# Nanobody substitutions against a HEPN domain-containing protein

Target, a HEPN domain-containing protein from Alcaligenaceae: MQAWLRDSVGKLNDSGLAQATISTRLSAAYDAIFSGALALINAQGYRVDASEGHHKIAIEILASSLGYTEIQHEELQVVRESRNQRYDGRPPSELQVKEAREWAQRTLQDVCHWFEKRHPDLLKK

Starting nanobody (VHH): DVQLQESGGGLVQAGGSLRLSCAASGSISSFYSMGWWRQAPGKEREFVARIFRDGGTLLADSVKGRFTISIDSAENTLALQMNRLKPEDTAVYYCFARDDGYYWGQGTQVTVSS

Computed backbone of the complex, before any changes:
Amino acid sequence: MQAWLRDSVGKLNDSGLAQATISTRLSAAYDAIFSGALALINAQGYRVDASEGHHKIAIEILASSLGYTEIQHEELQVVRESRNQRYDGRPPSELQVKEAREWAQRTLQDVCHWFEKRHPDLLKK
Amino acid sequence: DVQLQESGGGLVQAGGSLRLSCAASGSISSFYSMGWWRQAPGKEREFVARIFRDGGTLLADSVKGRFTISIDSAENTLALQMNRLKPEDTAVYYCFARDDGYYWGQGTQVTVSS
Repeated sequence: MQAWLRDSVGKLNDSGLAQATISTRLSAAYDAIFSGALALINAQGYRVDASEGHHKIAIEILASSLGYTEIQHEELQVVRESRNQRYDGRPPSELQVKEAREWAQRTLQDVCHWFEKRHPDLLKK
Repeated sequence: DVQLQESGGGLVQAGGSLRLSCAASGSISSFYSMGWWRQAPGKEREFVARIFRDGGTLLADSVKGRFTISIDSAENTLALQMNRLKPEDTAVYYCFARDDGYYWGQGTQVTVSS
């Protein structure tokens, strides 16, 4: 559990590195979200692999576990979809990265809160 | 209070085109993003397209290559150009705008007949 959260923090930090390409920063922001989702999935006794269909399901479980609204859930799925934007020949914009990073920060905070309520021993650093 | 009003919906044959517009009561440049969602009968509302203040765009996979999202600063409107329409595109289309909050329009019906 700590490994997933440590990975999430590291990916969030990577998403802010000015020397990284904008597509790399967007992917890092999403990876931070996904690592938090894996932490919740594992804590609840589920398993998913890294296939794209399982990414969508992981985001569904994250949003449901955190009590997010339909709109919040769909905003997370938009971040998931944005990873593939480079295949359209149009790189992400700085505001897309900013939005993705804001979601990564929020979900990390909410995942940590979720663990504090249910599994406080797993948050020790 | 932000007011968003969609227009341009209607009935069109498959393969046809429609252009949706969304007018905002305040300056459209005050939002950092705007976009379109749609809801078909009996289904959950789904993302269609997003445009950011800095010009970034994102389209759902189901509409890539067929739909284009744009802002007309002179008219203070958001637009969605929909080409090669399919019956599966039939839905109520909602404009939305975002700053610190979320704002939605009332929706406009798009019906694509086969």

The target's site is mostly helical and rich in acidic residues. It runs from Glu70 to Glu99 and includes hydrophobic Ile71, Val78 and Leu95, with Arg90 and Ser93 in a loop. Numbering is sequential along each chain and follows no antibody scheme.

Every structure and outcome described here is computed, not measured. Each design carries one substitution in the parent, the best nanobody so far, and is compared with it.

## CDR2 and CDR3 near the target's Leu95 and Glu99

R53V replaces a CDR2 arginine that only grazes the target's Leu95. The design is inferior by the score and has no reliable predicted pose. So marginal a contact does not explain the loss.

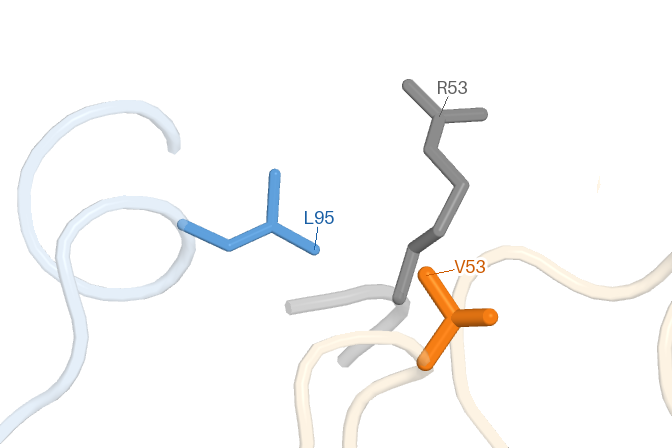
R53V beside the target's Leu95, with the old side chain gray, the new one orange and target residues blue. Only one of the repeated predictions is pictured each time, with dashes for its possible hydrogen bonds; the text counts only contacts that most of the models share.

R98E changes a CDR3 arginine that forms salt bridges with the target's Glu99 and Glu102. By the score it is far inferior, and its placement is uncertain. Reversing the charge probably turns attraction to these glutamates into repulsion.

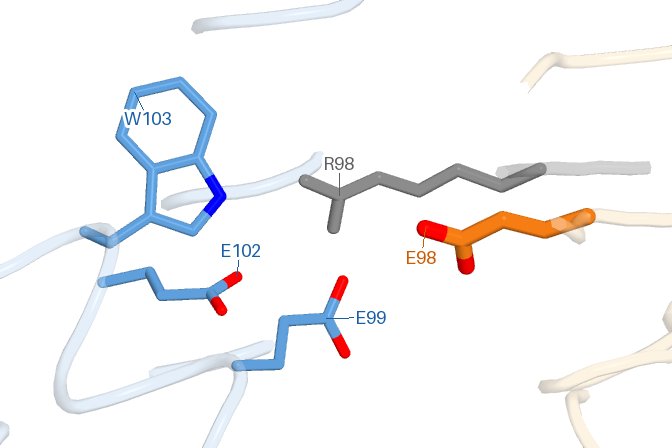
R98E with the target's Glu99, Glu102 and Trp103.

F52P replaces a CDR2 phenylalanine lying against the target's Leu95, Gln96 and Glu99. This design is markedly inferior, with no dependable pose. Proline covers less surface and restricts the backbone, and either effect could be responsible.

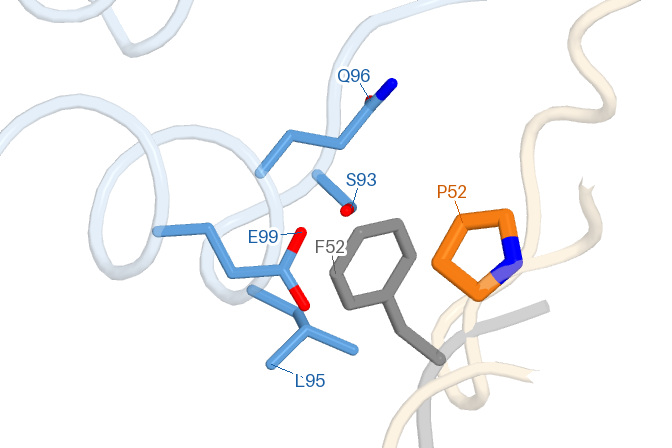
F52P with the target's Ser93, Leu95, Gln96 and Glu99.

G56T adds a side chain where CDR2 brushes the target's Arg90, Ser93 and Gln96. The result is far inferior by the score, and the complex cannot be modelled with confidence. Threonine may crowd the target or disfavor a turn that glycine adopts easily.

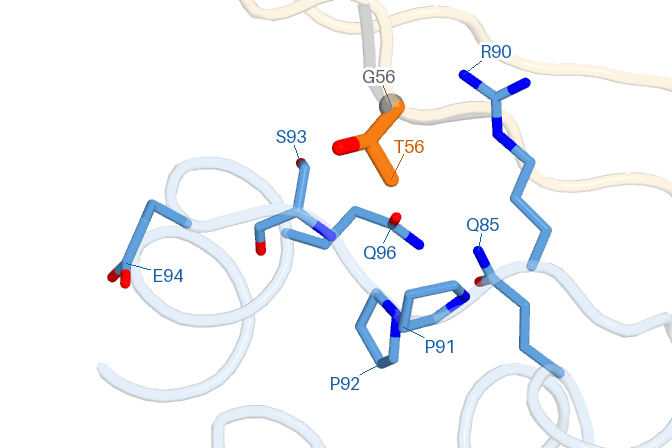
G56T laid onto the parent's pose, with target residues including Arg90, Ser93 and Gln96.

## CDR2 near the target's Gln85 and Glu75

T57S trims a threonine whose backbone hydrogen-bonds to the target's Gln85. The design is comparable to the parent, which is retained. The bond persists, as expected of a backbone contact, and the binder's Leu58 gains packing against Gln85.

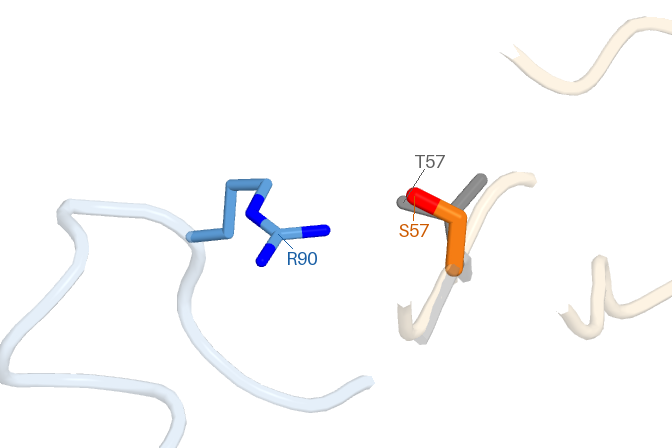
T57S beside the target's Arg90.

T57L puts a larger, nonpolar side chain on the same Gln85-bonded backbone. It is superior by the score and becomes the parent. The bond again survives, and the framework's Glu44 now rests against the target's Glu70. Leucine may offer useful extra surface, but its own contacts show no clear cause for the gain.

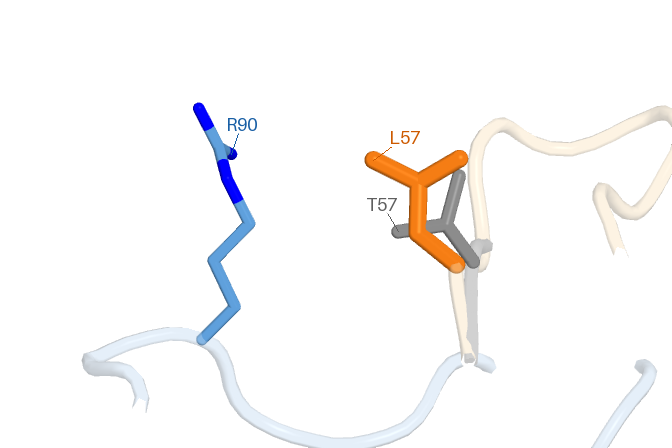
T57L beside the target's Arg90.

R50S removes a CDR2 arginine that pairs with the target's Glu75 and Glu99. The design proves far inferior and lacks a trustworthy pose. Short, neutral serine can replace neither salt bridge, which likely leaves both carboxylates short of a partner.

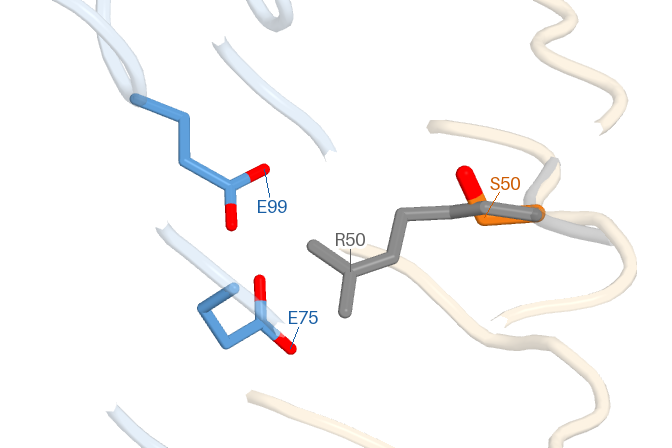
R50S with the target's Glu75 and Glu99.

## CDR1 and CDR2 around the target's Leu95

Y32L exchanges a CDR1 tyrosine that leans on the target's Leu95. The score is essentially unchanged, and the parent stays. Leucine keeps the contact, suggesting that an aliphatic side chain can also serve here.

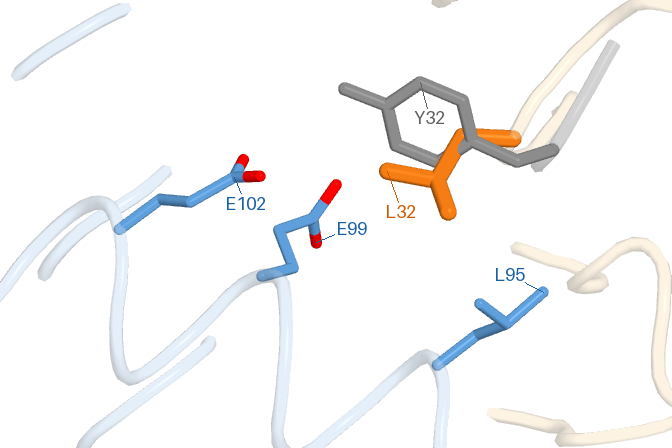
Y32L with the target's Leu95, Glu99 and Glu102.

F52Y adds a hydroxyl to the ring that meets the target's Leu95, Gln96 and Glu99. By the score this design is superior, and it becomes the parent, carrying T57L+F52Y. Tyrosine preserves the packing and adds a hydrogen bond to Glu99. That bond is the likely benefit, since a hydroxyl is a good donor to a carboxylate.

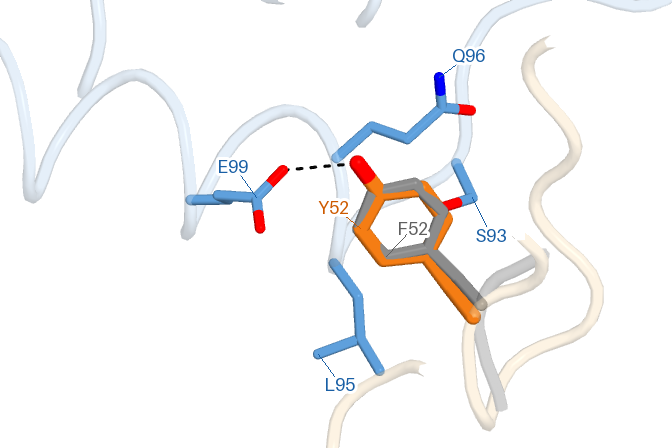
F52Y with the target's Ser93, Leu95, Gln96 and Glu99.

R53V is now made in this parent, where the arginine still makes only glancing contact with the target's Leu95. The two are about level, and the substitution is not kept. Valine also grazes Leu95, while the binder's Tyr32 loses its packing against that residue and a hydrogen bond to its backbone. The contrast with the earlier R53V suggests that the effect depends on the surrounding sequence.

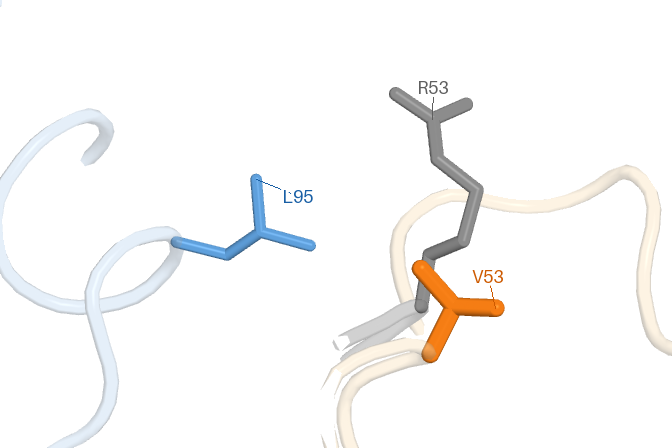
R53V in the T57L+F52Y parent, beside the target's Leu95.

## CDR2 and CDR3 near the target's Tyr87, Ser93 and Glu75

L59Q replaces a CDR2 leucine resting on the target's Tyr87. The design is equivalent by the score and is set aside. Glutamine keeps the packing and gains a hydrogen bond to Tyr87 through its own backbone. In the framework, Arg45 reaches the target's Ile71, and Glu44 no longer lies near the target's like-charged Glu74. These apparently favorable changes bring no net gain.

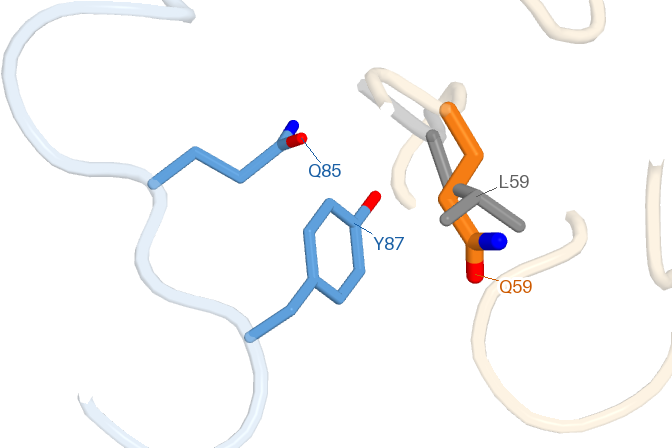
L59Q with the target's Gln85 and Tyr87.

D54V replaces a CDR2 aspartate that hydrogen-bonds to the target's Ser93 and to the backbone of Glu94 and Leu95, while also touching Leu95. It is far inferior by the score, with no convincing pose. The aspartate appears to cap the start of a target helix, where backbone NH groups need acceptors, and valine's side chain has none.

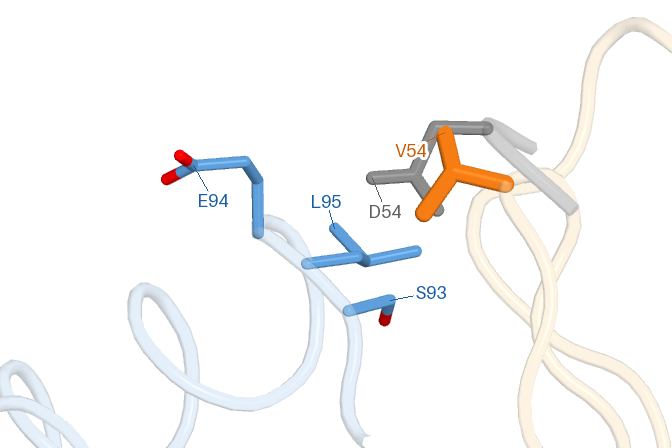
D54V with the target's Ser93, Glu94 and Leu95.

Y102H alters a CDR3 tyrosine that lies against the target's Glu75. The outcome is much like the parent's, so tyrosine stays. Histidine contacts the target's Ile71 as well as Glu75, and the binder's Leu58 picks up the target's Glu81. The smaller ring seems an adequate replacement, without an advantage.

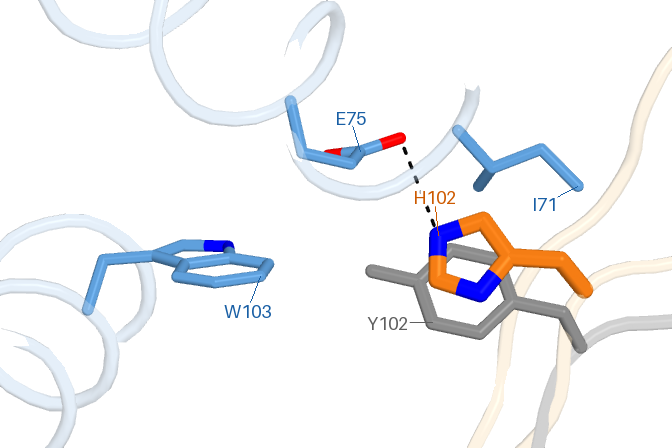
Y102H with the target's Ile71, Glu75 and Trp103.

D54S puts a small polar residue in place of the aspartate bonded to the target's Ser93, Glu94 and Leu95. The design is greatly inferior, and its pose is unresolved. A lone, uncharged hydroxyl probably cannot reproduce the carboxylate's network.

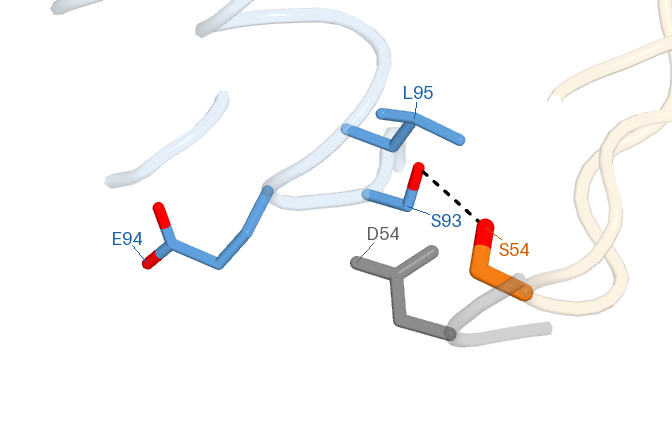
D54S with the target's Ser93, Glu94 and Leu95.

D54E keeps the carboxylate that serves those target residues but lengthens the side chain by a methylene. By the score it too is far inferior, without a reliable pose. Taken with valine and serine, this suggests that the site needs both aspartate's chemistry and its exact reach.

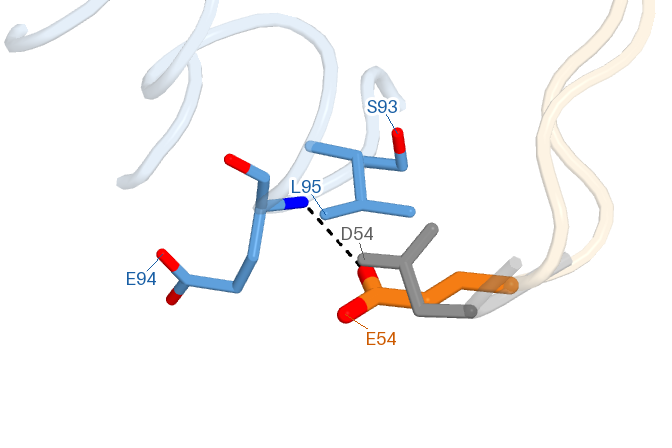
D54E with the target's Ser93, Glu94 and Leu95.

## CDR1 and CDR3 at the interface margins

I28V shortens a CDR1 isoleucine that has no persistent contact with the target. The design is on a par with the parent and is not carried forward. Valine makes no lasting contact either, consistent with a position outside the interface.

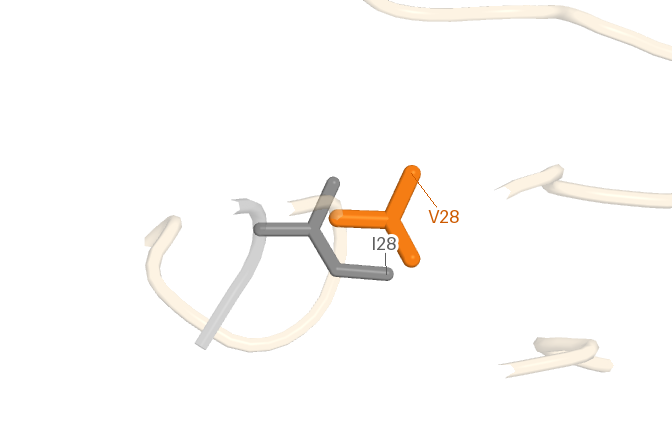
I28V, with no target residue close enough to be drawn.

Y102D places an acidic residue where the CDR3 tyrosine meets the target's Glu75. The design is superior by the score and becomes the parent. Aspartate makes no stable target contact, but the framework's contacts change. Its Arg45 meets the target's Ile71, Phe47 gains packing and a backbone hydrogen bond with the target's Glu74, and Glu44 is no longer close to Glu74. Removing the ring may let the framework settle more favorably. Some of these shifts also accompany L59Q without benefit, so the explanation is tentative.

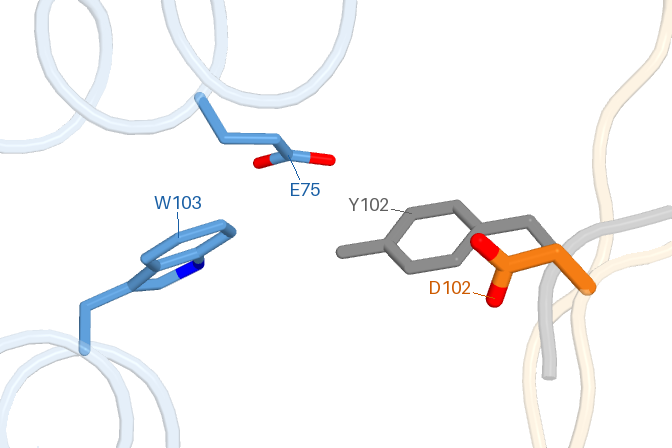
Y102D with the target's Glu75 and Trp103.

## The complete interface

The best design overall, F52Y+T57L+Y102D, is far superior to the starting nanobody by the score, and its interface is predicted with confidence.

Final nanobody: DVQLQESGGGLVQAGGSLRLSCAASGSISSFYSMGWWRQAPGKEREFVARIYRDGGLLLADSVKGRFTISIDSAENTLALQMNRLKPEDTAVYYCFARDDGDYWGQGTQVTVSS

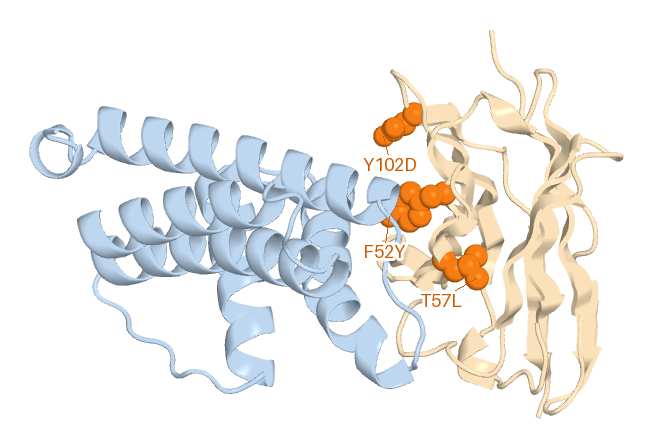
The final complex, with the target pale blue, the binder pale orange and the side chains of F52Y+T57L+Y102D as orange spheres.

The predictions favor arginines at binder positions 50 and 98, both of which bridge to the target's Glu75 and Glu99 in the final model. In CDR2 they favor aspartate at 54 for the target's Ser93 and adjoining backbone, glycine at 56, and an aromatic ring at 52 against the target's Leu95, preferably tyrosine with its bond to Glu99. Leucine is preferred at 57, where it ends up against the target's Arg90. Aspartate is preferred to either ring tried at 102, probably for an indirect reason.

The framework supplies further modelled contacts, untested by substitution. Its Trp37, Arg45, Phe47 and Trp104 together cover the target's Ile71, Glu74, Glu75 and Val78, and its Lys64 pairs with the target's Asp88. Binder positions 28, 32 and 59 tolerate the replacements tried, while tolerance at 53 varies with the parent.

For predicted binding, the changes to avoid are removing or reversing the positive charge at 50 or 98, placing proline at 52 or threonine at 56, and replacing Asp54, even with glutamate.